Student: The target is an Hpt domain-containing protein from Aeromonas. What is its site like?

Target sequence: MSIHNKIMDIASTRDVFTSHPLPLLNKAFVIETLGGDERLIKTLLSQYLISTPAYEQALRTAIECEDWEAIASAAHSLRNSLLYFGSRYLEEKIIDLECAALHVAMIRNSAQPIDERAGVYVSLFSGAIMKLISALNIEIEQWLALIKNGREIFQ

Starting minibinder, 75 residues: MFSEEELAILEREGRRRIREADEDDDDDDDEETKEMKRALREAWEDFKANPGNDAASMRLALMLLFYSLFLAFRN

In silico complex, binder last:
Amino acid sequence: MSIHNKIMDIASTRDVFTSHPLPLLNKAFVIETLGGDERLIKTLLSQYLISTPAYEQALRTAIECEDWEAIASAAHSLRNSLLYFGSRYLEEKIIDLECAALHVAMIRNSAQPIDERAGVYVSLFSGAIMKLISALNIEIEQWLALIKNGREIFQ
Amino acid sequence: MFSEEELAILEREGRRRIREADEDDDDDDDEETKEMKRALREAWEDFKANPGNDAASMRLALMLLFYSLFLAFRN
Repeated sequence: MSIHNKIMDIASTRDVFTSHPLPLLNKAFVIETLGGDERLIKTLLSQYLISTPAYEQALRTAIECEDWEAIASAAHSLRNSLLYFGSRYLEEKIIDLECAALHVAMIRNSAQPIDERAGVYVSLFSGAIMKLISALNIEIEQWLALIKNGREIFQ
Repeated sequence: MFSEEELAILEREGRRRIREADEDDDDDDDEETKEMKRALREAWEDFKANPGNDAASMRLALMLLFYSLFLAFRN
């Protein structure tokens, strides 16, 4: 997607003046995707909670090092790790971060100067993404607890 | 989502970028450039009109990032 098309896409969502959509976890999507299989759902939630700290740390480290290719790679991995949760808003923001990081890397590889403020914008944007991930993780922990206590929504 | 310090940075950077875009305005700008400047101004106005709104703040942060990339590829 060209930078122009990305900017126009961002502008077209300006009519949404509320906070990010809540809940971030789309339970209906998870249930439908896994065929209502409680065991698979518990496994998905548990494995995600075990693995996500490493994905989050990889992104954080890449940003601290200002390693744009590593930022793009870490964002790509992070998005893939949460695809089963139907969190379209969060997925879109992670895609935007990956796209931006790849373009910064392209500019640097062409030996063109990059606006030094790009690092500031990436840091602000990625920080907000990490807070959204934290909110998703809380929703997932809460749902997993309900399922384990027999309070699951299938009934 | 954004701390007071982060919001202050976002306000400062937004104001600076808008000033730069206004000073760089040129009747000979192509339509793509005019559209990018308009989109940036709209994000900035929405941010100012909605203090502390997460969606407006997130959109401005994204717009600042991609507008900087647009300028780098066009220059």

Tutor: It is a mostly helical surface, where hydrophobic target residues such as I7, A100, Y121 and F125 lie alongside the charged R14, D115, R117 and K131. Every structure and binding effect here is inferred by computation rather than measured.

Student: Real talk, is the first trial, E6→L/M36→T/D46→F, bad news for binding?

Tutor: Yes, predicted binding suffers, so the start remains the running best. Binder E6 in helix 1 and D46 in helix 2 lose their salt bridges to target K131 and R14. Also in helix 2, M36 reaches target H4, I7 and M8, whereas the shorter threonine reaches only I7. Any of these losses could contribute.

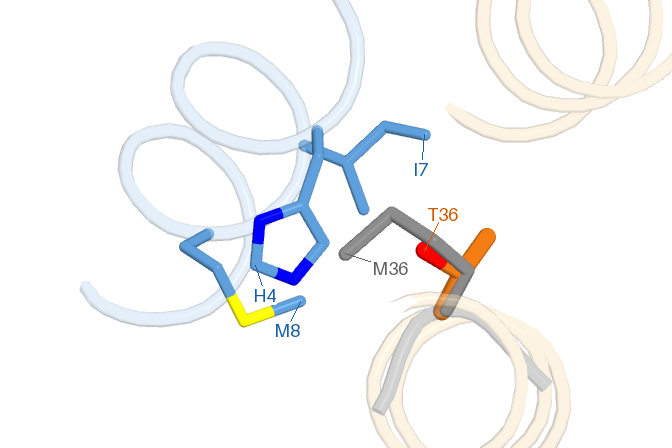
M36→T beside target H4, I7 and M8, with the old side chain gray, the new one orange and target residues blue. Only one of the repeated predictions is pictured each time, with dashes for its possible hydrogen bonds; the discussion ignores those that don't recur across predictions.

Student: Should I expect A61→Y/S68→A to leave binding intact, or change it?

Tutor: Expect a large change for the worse. The complex cannot be modelled reliably, so the new contacts are unknown. Both positions are in binder helix 3: A61 only grazes target Y121, and tyrosine may not fit there, while alanine removes the hydroxyl of S68, which hydrogen-bonds to target D115.

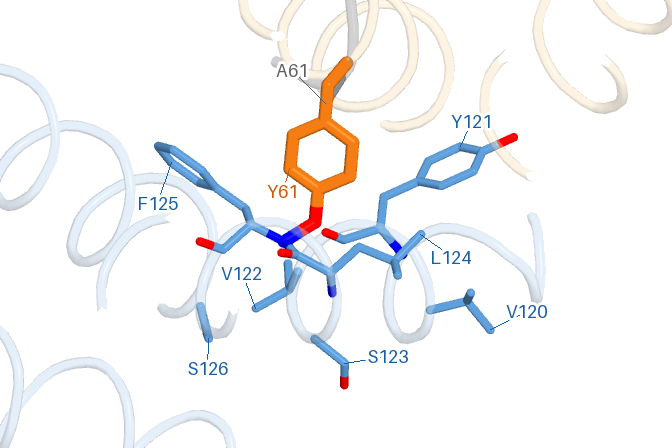
A61→Y near target Y121, L124 and F125.

Student: Rate E13→Q/E32→K as a modification to the binder.

Tutor: Most likely very harmful to predicted binding, with no dependable bound arrangement. Glutamine lacks the charge that pairs binder E13 with target R117, and lysine reverses the charge at position 32, against target H4. Poorer charge matching is a plausible cause.

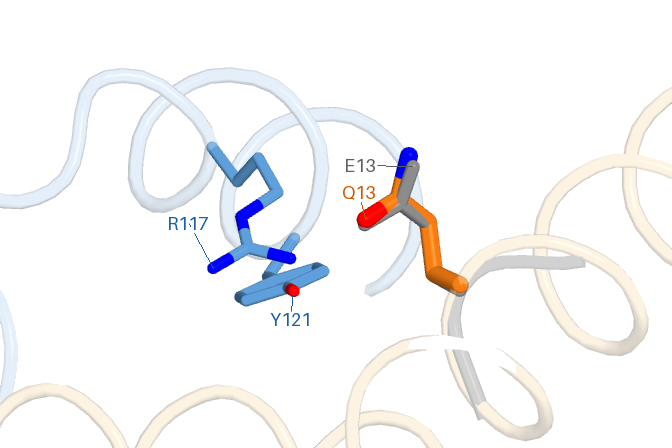
E13→Q, laid onto the earlier design's pose, with target R117 and Y121.

Student: In what direction, if any, would E35→D/A61→G/L64→H move binding?

Tutor: Sharply downward in the prediction, and the binder's placement becomes uncertain. Aspartate may be too short to keep E35's hydrogen bond to target H4, glycine may loosen helix 3, and histidine puts a polar ring where L64 rests against target Y121.

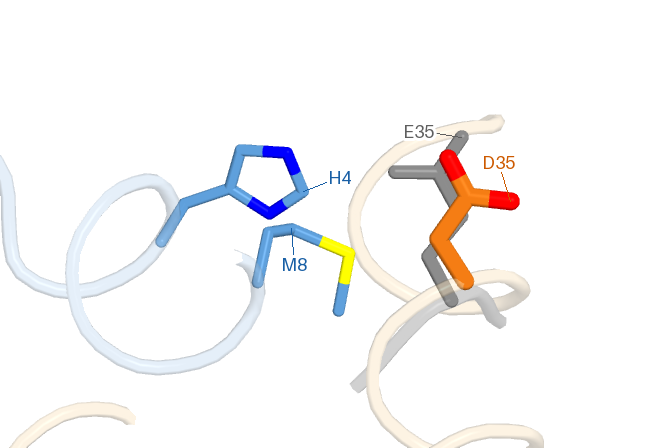
E35→D beside target H4 and M8.

Student: Assume A39→L/S68→W were introduced. Is binding predicted to drop?

Tutor: No, it's predicted to rise, and this becomes the running best. In helix 2, A39 only skims target I7 and A11, while leucine settles against A11 and S12. Tryptophan trades serine's hydrogen bond to target D115 for broad contact with V104, I107, D115, A118 and Y121. Both mutations plausibly fill unused space, though their contributions cannot be separated.

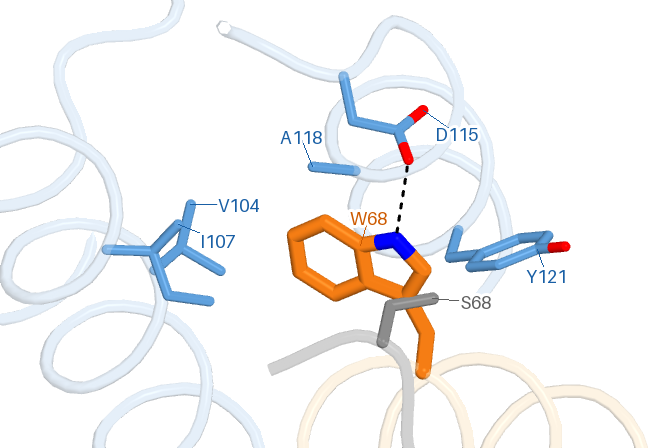
S68→W among target V104, I107, D115, A118 and Y121.

Student: With L39 and W68 carried forward, is F2→Y/D54→E/F73→Y bad news?

Tutor: Yes, predicted binding suffers badly, although each new residue makes a hydrogen bond: Y2 in the opening loop to target L124's backbone, and E54 and Y73 in helix 3 to target H20 and H103. Position 73 loses target I7 and M106, however. Perhaps the new bonds fail to repay the cost of stripping water from polar groups.

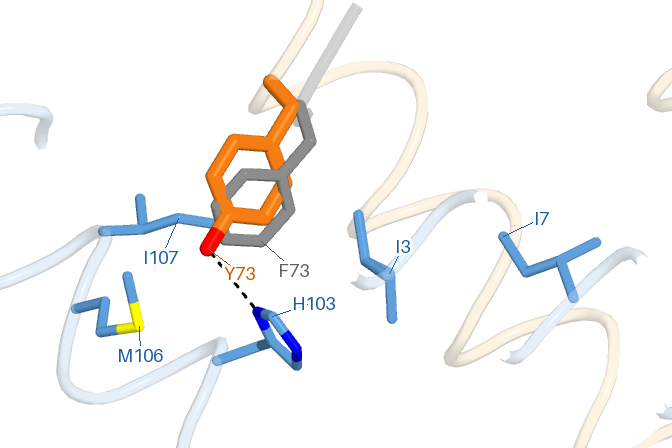
F73→Y with target I3, I7, H103, M106 and I107.

Student: Would W68→F/F73→S leave binding intact, or change it?

Tutor: Change it for the worse, as modelled. The smaller ring at 68 keeps target D115, A118 and Y121 but loses V104 and I107. Serine hydrogen-bonds to target H4 but abandons F73's patch around target I3, M106 and I107. Both appear to leave hydrophobic surface uncovered.

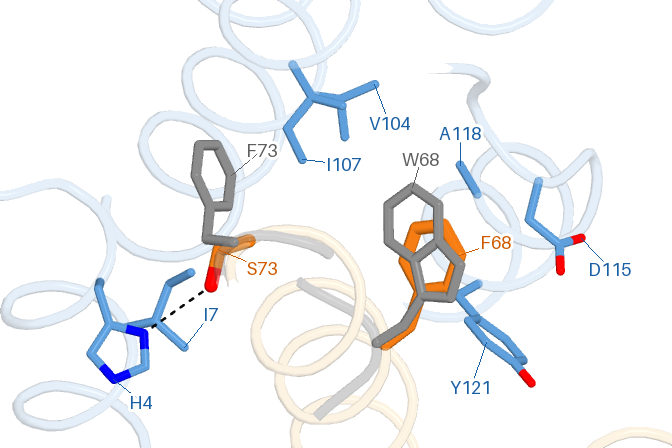
W68→F/F73→S near target H4, V104, I107 and Y121.

Student: How would you rate D54→E/W68→S/F73→E?

Tutor: Very harmful, by the prediction. Binder position 54 loses target H20. Serine regains its hydrogen bond to target D115 but gives up tryptophan's hydrophobic contacts, and E73 retains only target I3. A carboxylate probably suits that greasy patch poorly.

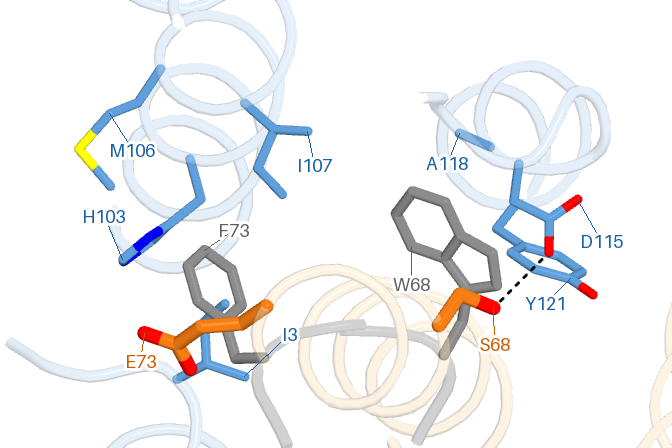
W68→S/F73→E with target I3, M106, I107, D115 and Y121.

Student: Which way, if any, would R59→W/L65→Y/F73→P move binding?

Tutor: Far downward, as computed, without a trustworthy model of the complex. In the running best, R59 touches target V16, and L65 nestles among target A100, Y121, V122 and F125. Large rings might crowd those places, while proline removes F73's ring and may distort the end of helix 3.

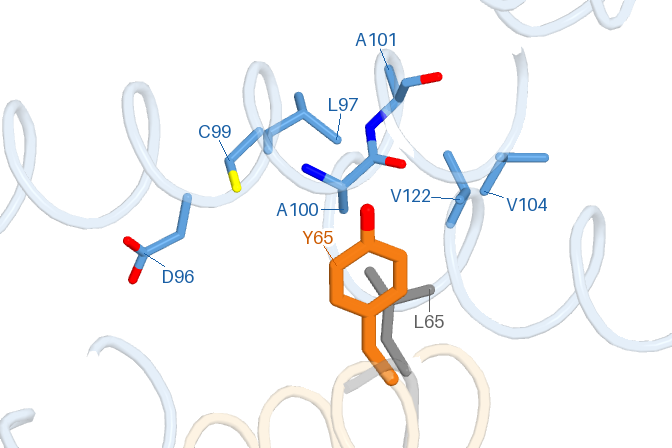
L65→Y, laid onto the earlier design's pose, near target A100, V104 and V122.

Student: Suppose W44→F/F66→L/L69→I were introduced. Is binding predicted to drop?

Tutor: No, it's predicted to rise, and all three mutations join the running best. In helix 3, L66 keeps target I7 and I10, exchanging D96 and A100 for A11. I69 keeps target I7, A100 and H103 and adds V104 and I107. Position 44, in helix 2, has no lasting target contact either way. Binder E13, R17 and E42 also gain salt bridges to target R117, D115 and R14, so the reshaped side chains may seat the whole binder better.

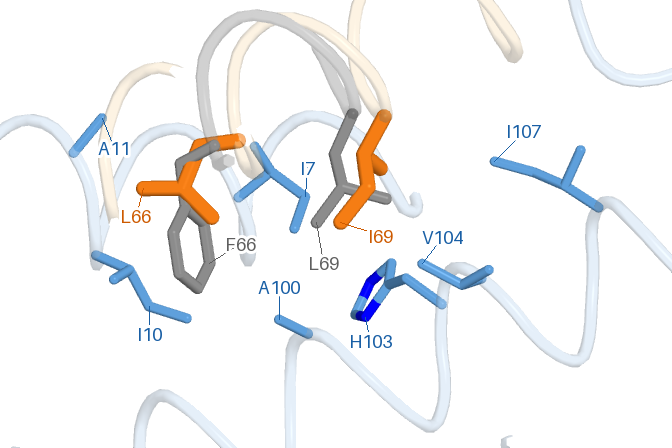
F66→L/L69→I with target I7, I10, A11, V104 and I107.

Student: On that design, is F2→I/R17→A/A72→L bad news?

Tutor: Yes, predicted binding suffers greatly. Position 2 leaves target A128, and alanine removes R17's salt bridge to target D115 and hydrogen bond to Y121. Leucine at 72, late in helix 3, meets only target I107, as alanine does. The salt bridges to target R14 also disappear, so lost polar contacts may matter.

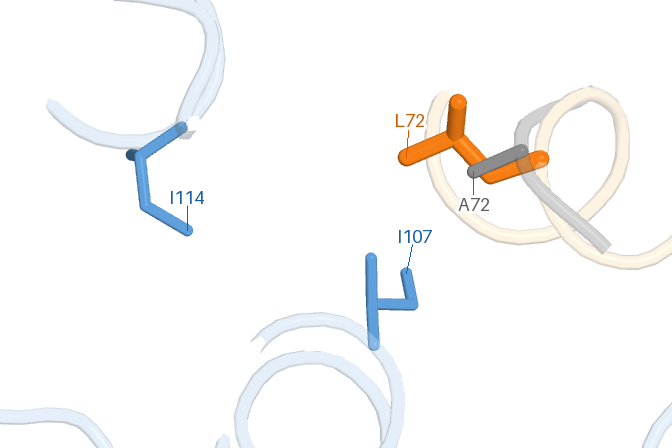
A72→L beside target I107 and I114.

Student: Should I expect M63→V/L65→W/L71→Y to preserve binding, or change it?

Tutor: Expect a change much for the worse. Tryptophan at 65 reaches further, to target L97, A101 and the target's own W68, but helix 3 positions 63 and 71 lose target A11 and I114. The bulky ring may displace its helix; touching more residues need not mean fitting better.

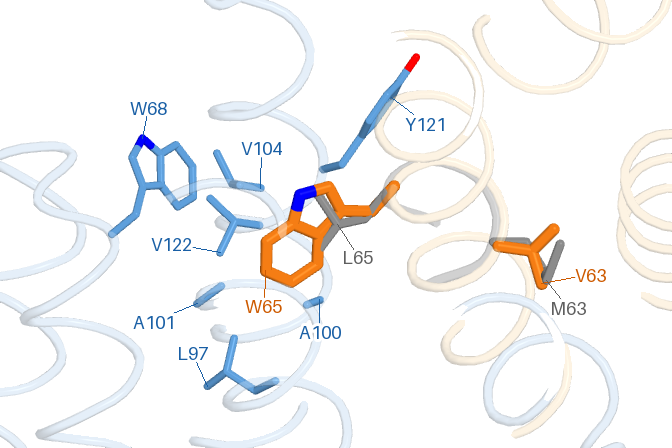
M63→V/L65→W with target W68, L97, A100 and Y121.

Student: Rate M58→F/W68→Y for me.

Tutor: Strongly harmful to predicted binding, most likely. F58, in helix 3, adds target Y89 and I129. Tyrosine at 68 hydrogen-bonds to target D115's backbone but loses V104, P113, I114 and Y121. This fits the idea that tryptophan spans that patch best, although no trial changes position 68 alone.

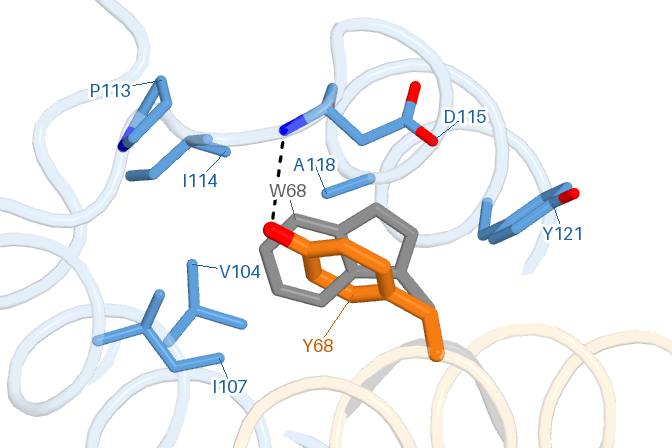
W68→Y among target V104, I107, P113, I114, D115 and Y121.

Student: In what direction, if any, would M1→Q/I69→L move binding?

Tutor: Steeply downward, the prediction says. Glutamine keeps the backbone hydrogen bond to target K131 but loses methionine's packing against A128, K131 and L132. Restoring leucine at 69 gives up target I107, and the salt bridges to target R14 vanish. Either mutation could be responsible.

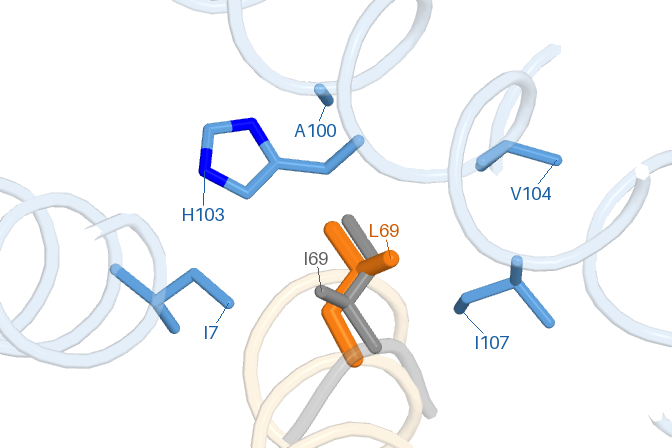
I69→L with target I7, A100, H103, V104 and I107.

Student: Assume E13→Y/L62→Y/L71→H were introduced. Is binding predicted to drop?

Tutor: Yes, it's predicted to drop a long way. Y13 lies against target R117, V120 and Y121 without glutamate's salt bridge or hydrogen bond. In helix 3, Y62 keeps target D96 and F125 and adds K6, while H71 loses target I114. The added aromatic contact apparently cannot offset the losses.

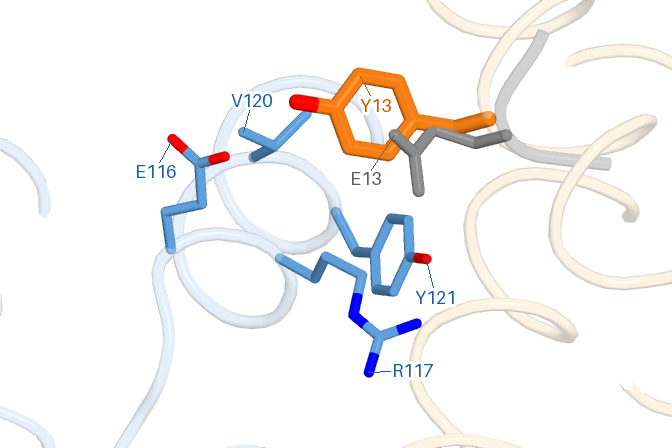
E13→Y beside target R117, V120 and Y121.

Student: Frankly, is E35→D/A61→G/F70→M bad news?

Tutor: Yes, modelled binding suffers severely. Position 35 retreats from target M8, and glycine loses alanine's contact with target L124 and F125. In helix 3, F70 covers target H4 and M8, whereas methionine merely brushes H4. Thinner packing and a more flexible helix are both possible causes.

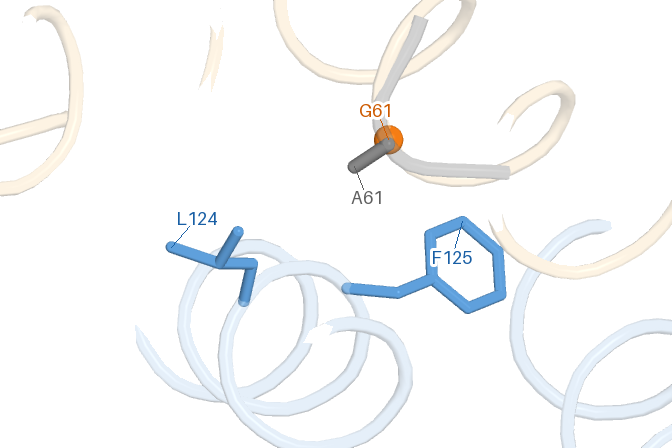
A61→G beside target L124 and F125.

Student: Would E42→L/L66→F/F70→I leave binding intact, or change it?

Tutor: Change it greatly for the worse, as predicted. Leucine removes E42's salt bridge to target R14. F66 spreads onto target I3, K6, D96, C99 and A100, and I70 exchanges target M8 for I3 and I7. Binder E13 and R17 lose their salt bridges too, suggesting that repacking here disturbs distant charge pairs.

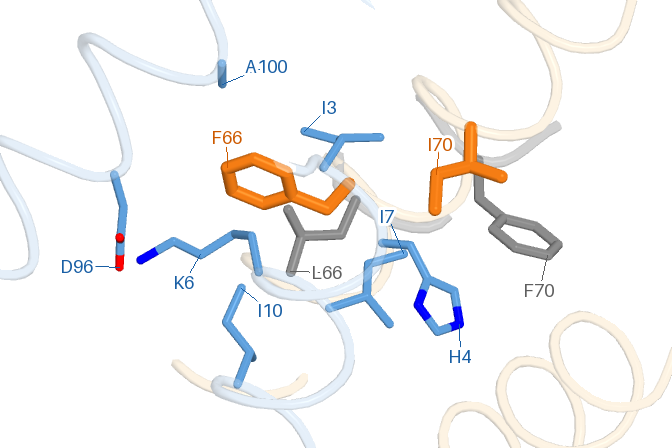
L66→F/F70→I with target I3, H4, K6, I7, D96 and A100.

Student: How does F2→L/E6→G rate?

Tutor: Very harmful to computed binding, most likely. Position 2 shifts from target A128 to L124. Glycine loses E6's salt bridge to target K131 and most of its contact with L124, and binder M1 stops leaning on target K131 and L132. The binder's N-terminal end seems less well anchored.

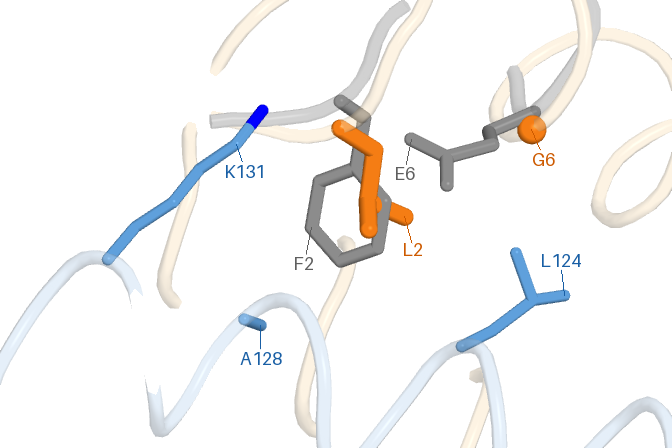
F2→L/E6→G near target L124, A128 and K131.

Student: Which way, if any, would A61→L/L64→K/L71→M move binding?

Tutor: Far downward in the prediction, with no reliable placement to reveal new contacts. Leucine may overfill A61's space against target L124 and F125, lysine brings charge to L64's contact with target Y121, and methionine may fit target I114 differently.

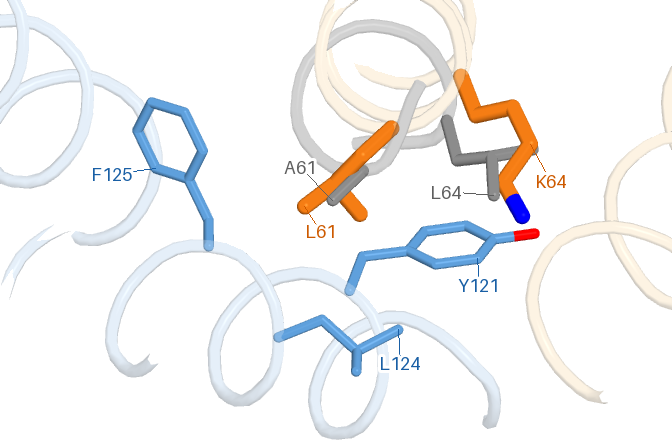
A61→L/L64→K with target Y121, L124 and F125.

Student: Which design is best overall?

Tutor: The one carrying A39→L/W44→F/F66→L/S68→W/L69→I. Its predicted binding is far better than the start's, and its interface is modelled with confidence.

Final sequence: MFSEEELAILEREGRRRIREADEDDDDDDDEETKEMKRLLREAFEDFKANPGNDAASMRLALMLLLYWIFLAFRN

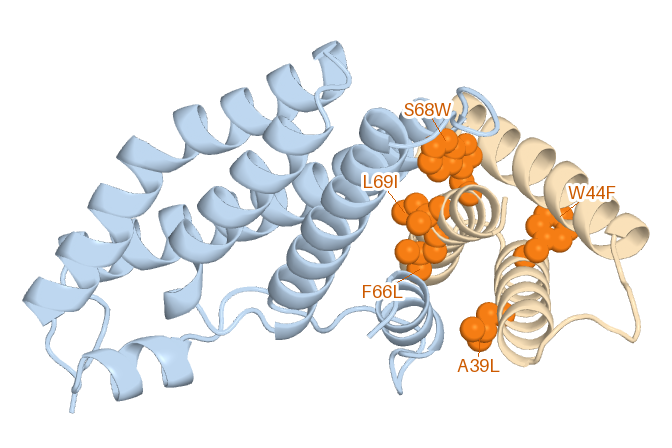
The whole final complex, with the target pale blue, the binder pale orange and side chains that differ from the start as orange spheres.

Student: What does this target want from a binder?

Tutor: The predictions favor a closely fitted hydrophobic face on helix 3, though individual preferences are inferences because the mutations come in groups. That face has tryptophan at 68 spanning target V104 to Y121, isoleucine at 69 reaching target I107, leucines at 62, 64, 65, 66 and 71, methionine at 58, phenylalanines at 70 and 73, and a small alanine at 61.

Around it, they favor hydrophobic binder M1 and F2 near target A128, and M36 and L39 near target A11. They also favor complementary charges: binder E6, E13 and R17 with target K131, R117 and D115, and binder E42 and D46 with target R14.

They disfavor removing those charges, putting glycine or proline into the contacting helices, placing polar groups at 64 or 73, shrinking 68, and adding bulk at 61, 65 or 66, even when the larger side chain touches more of the target.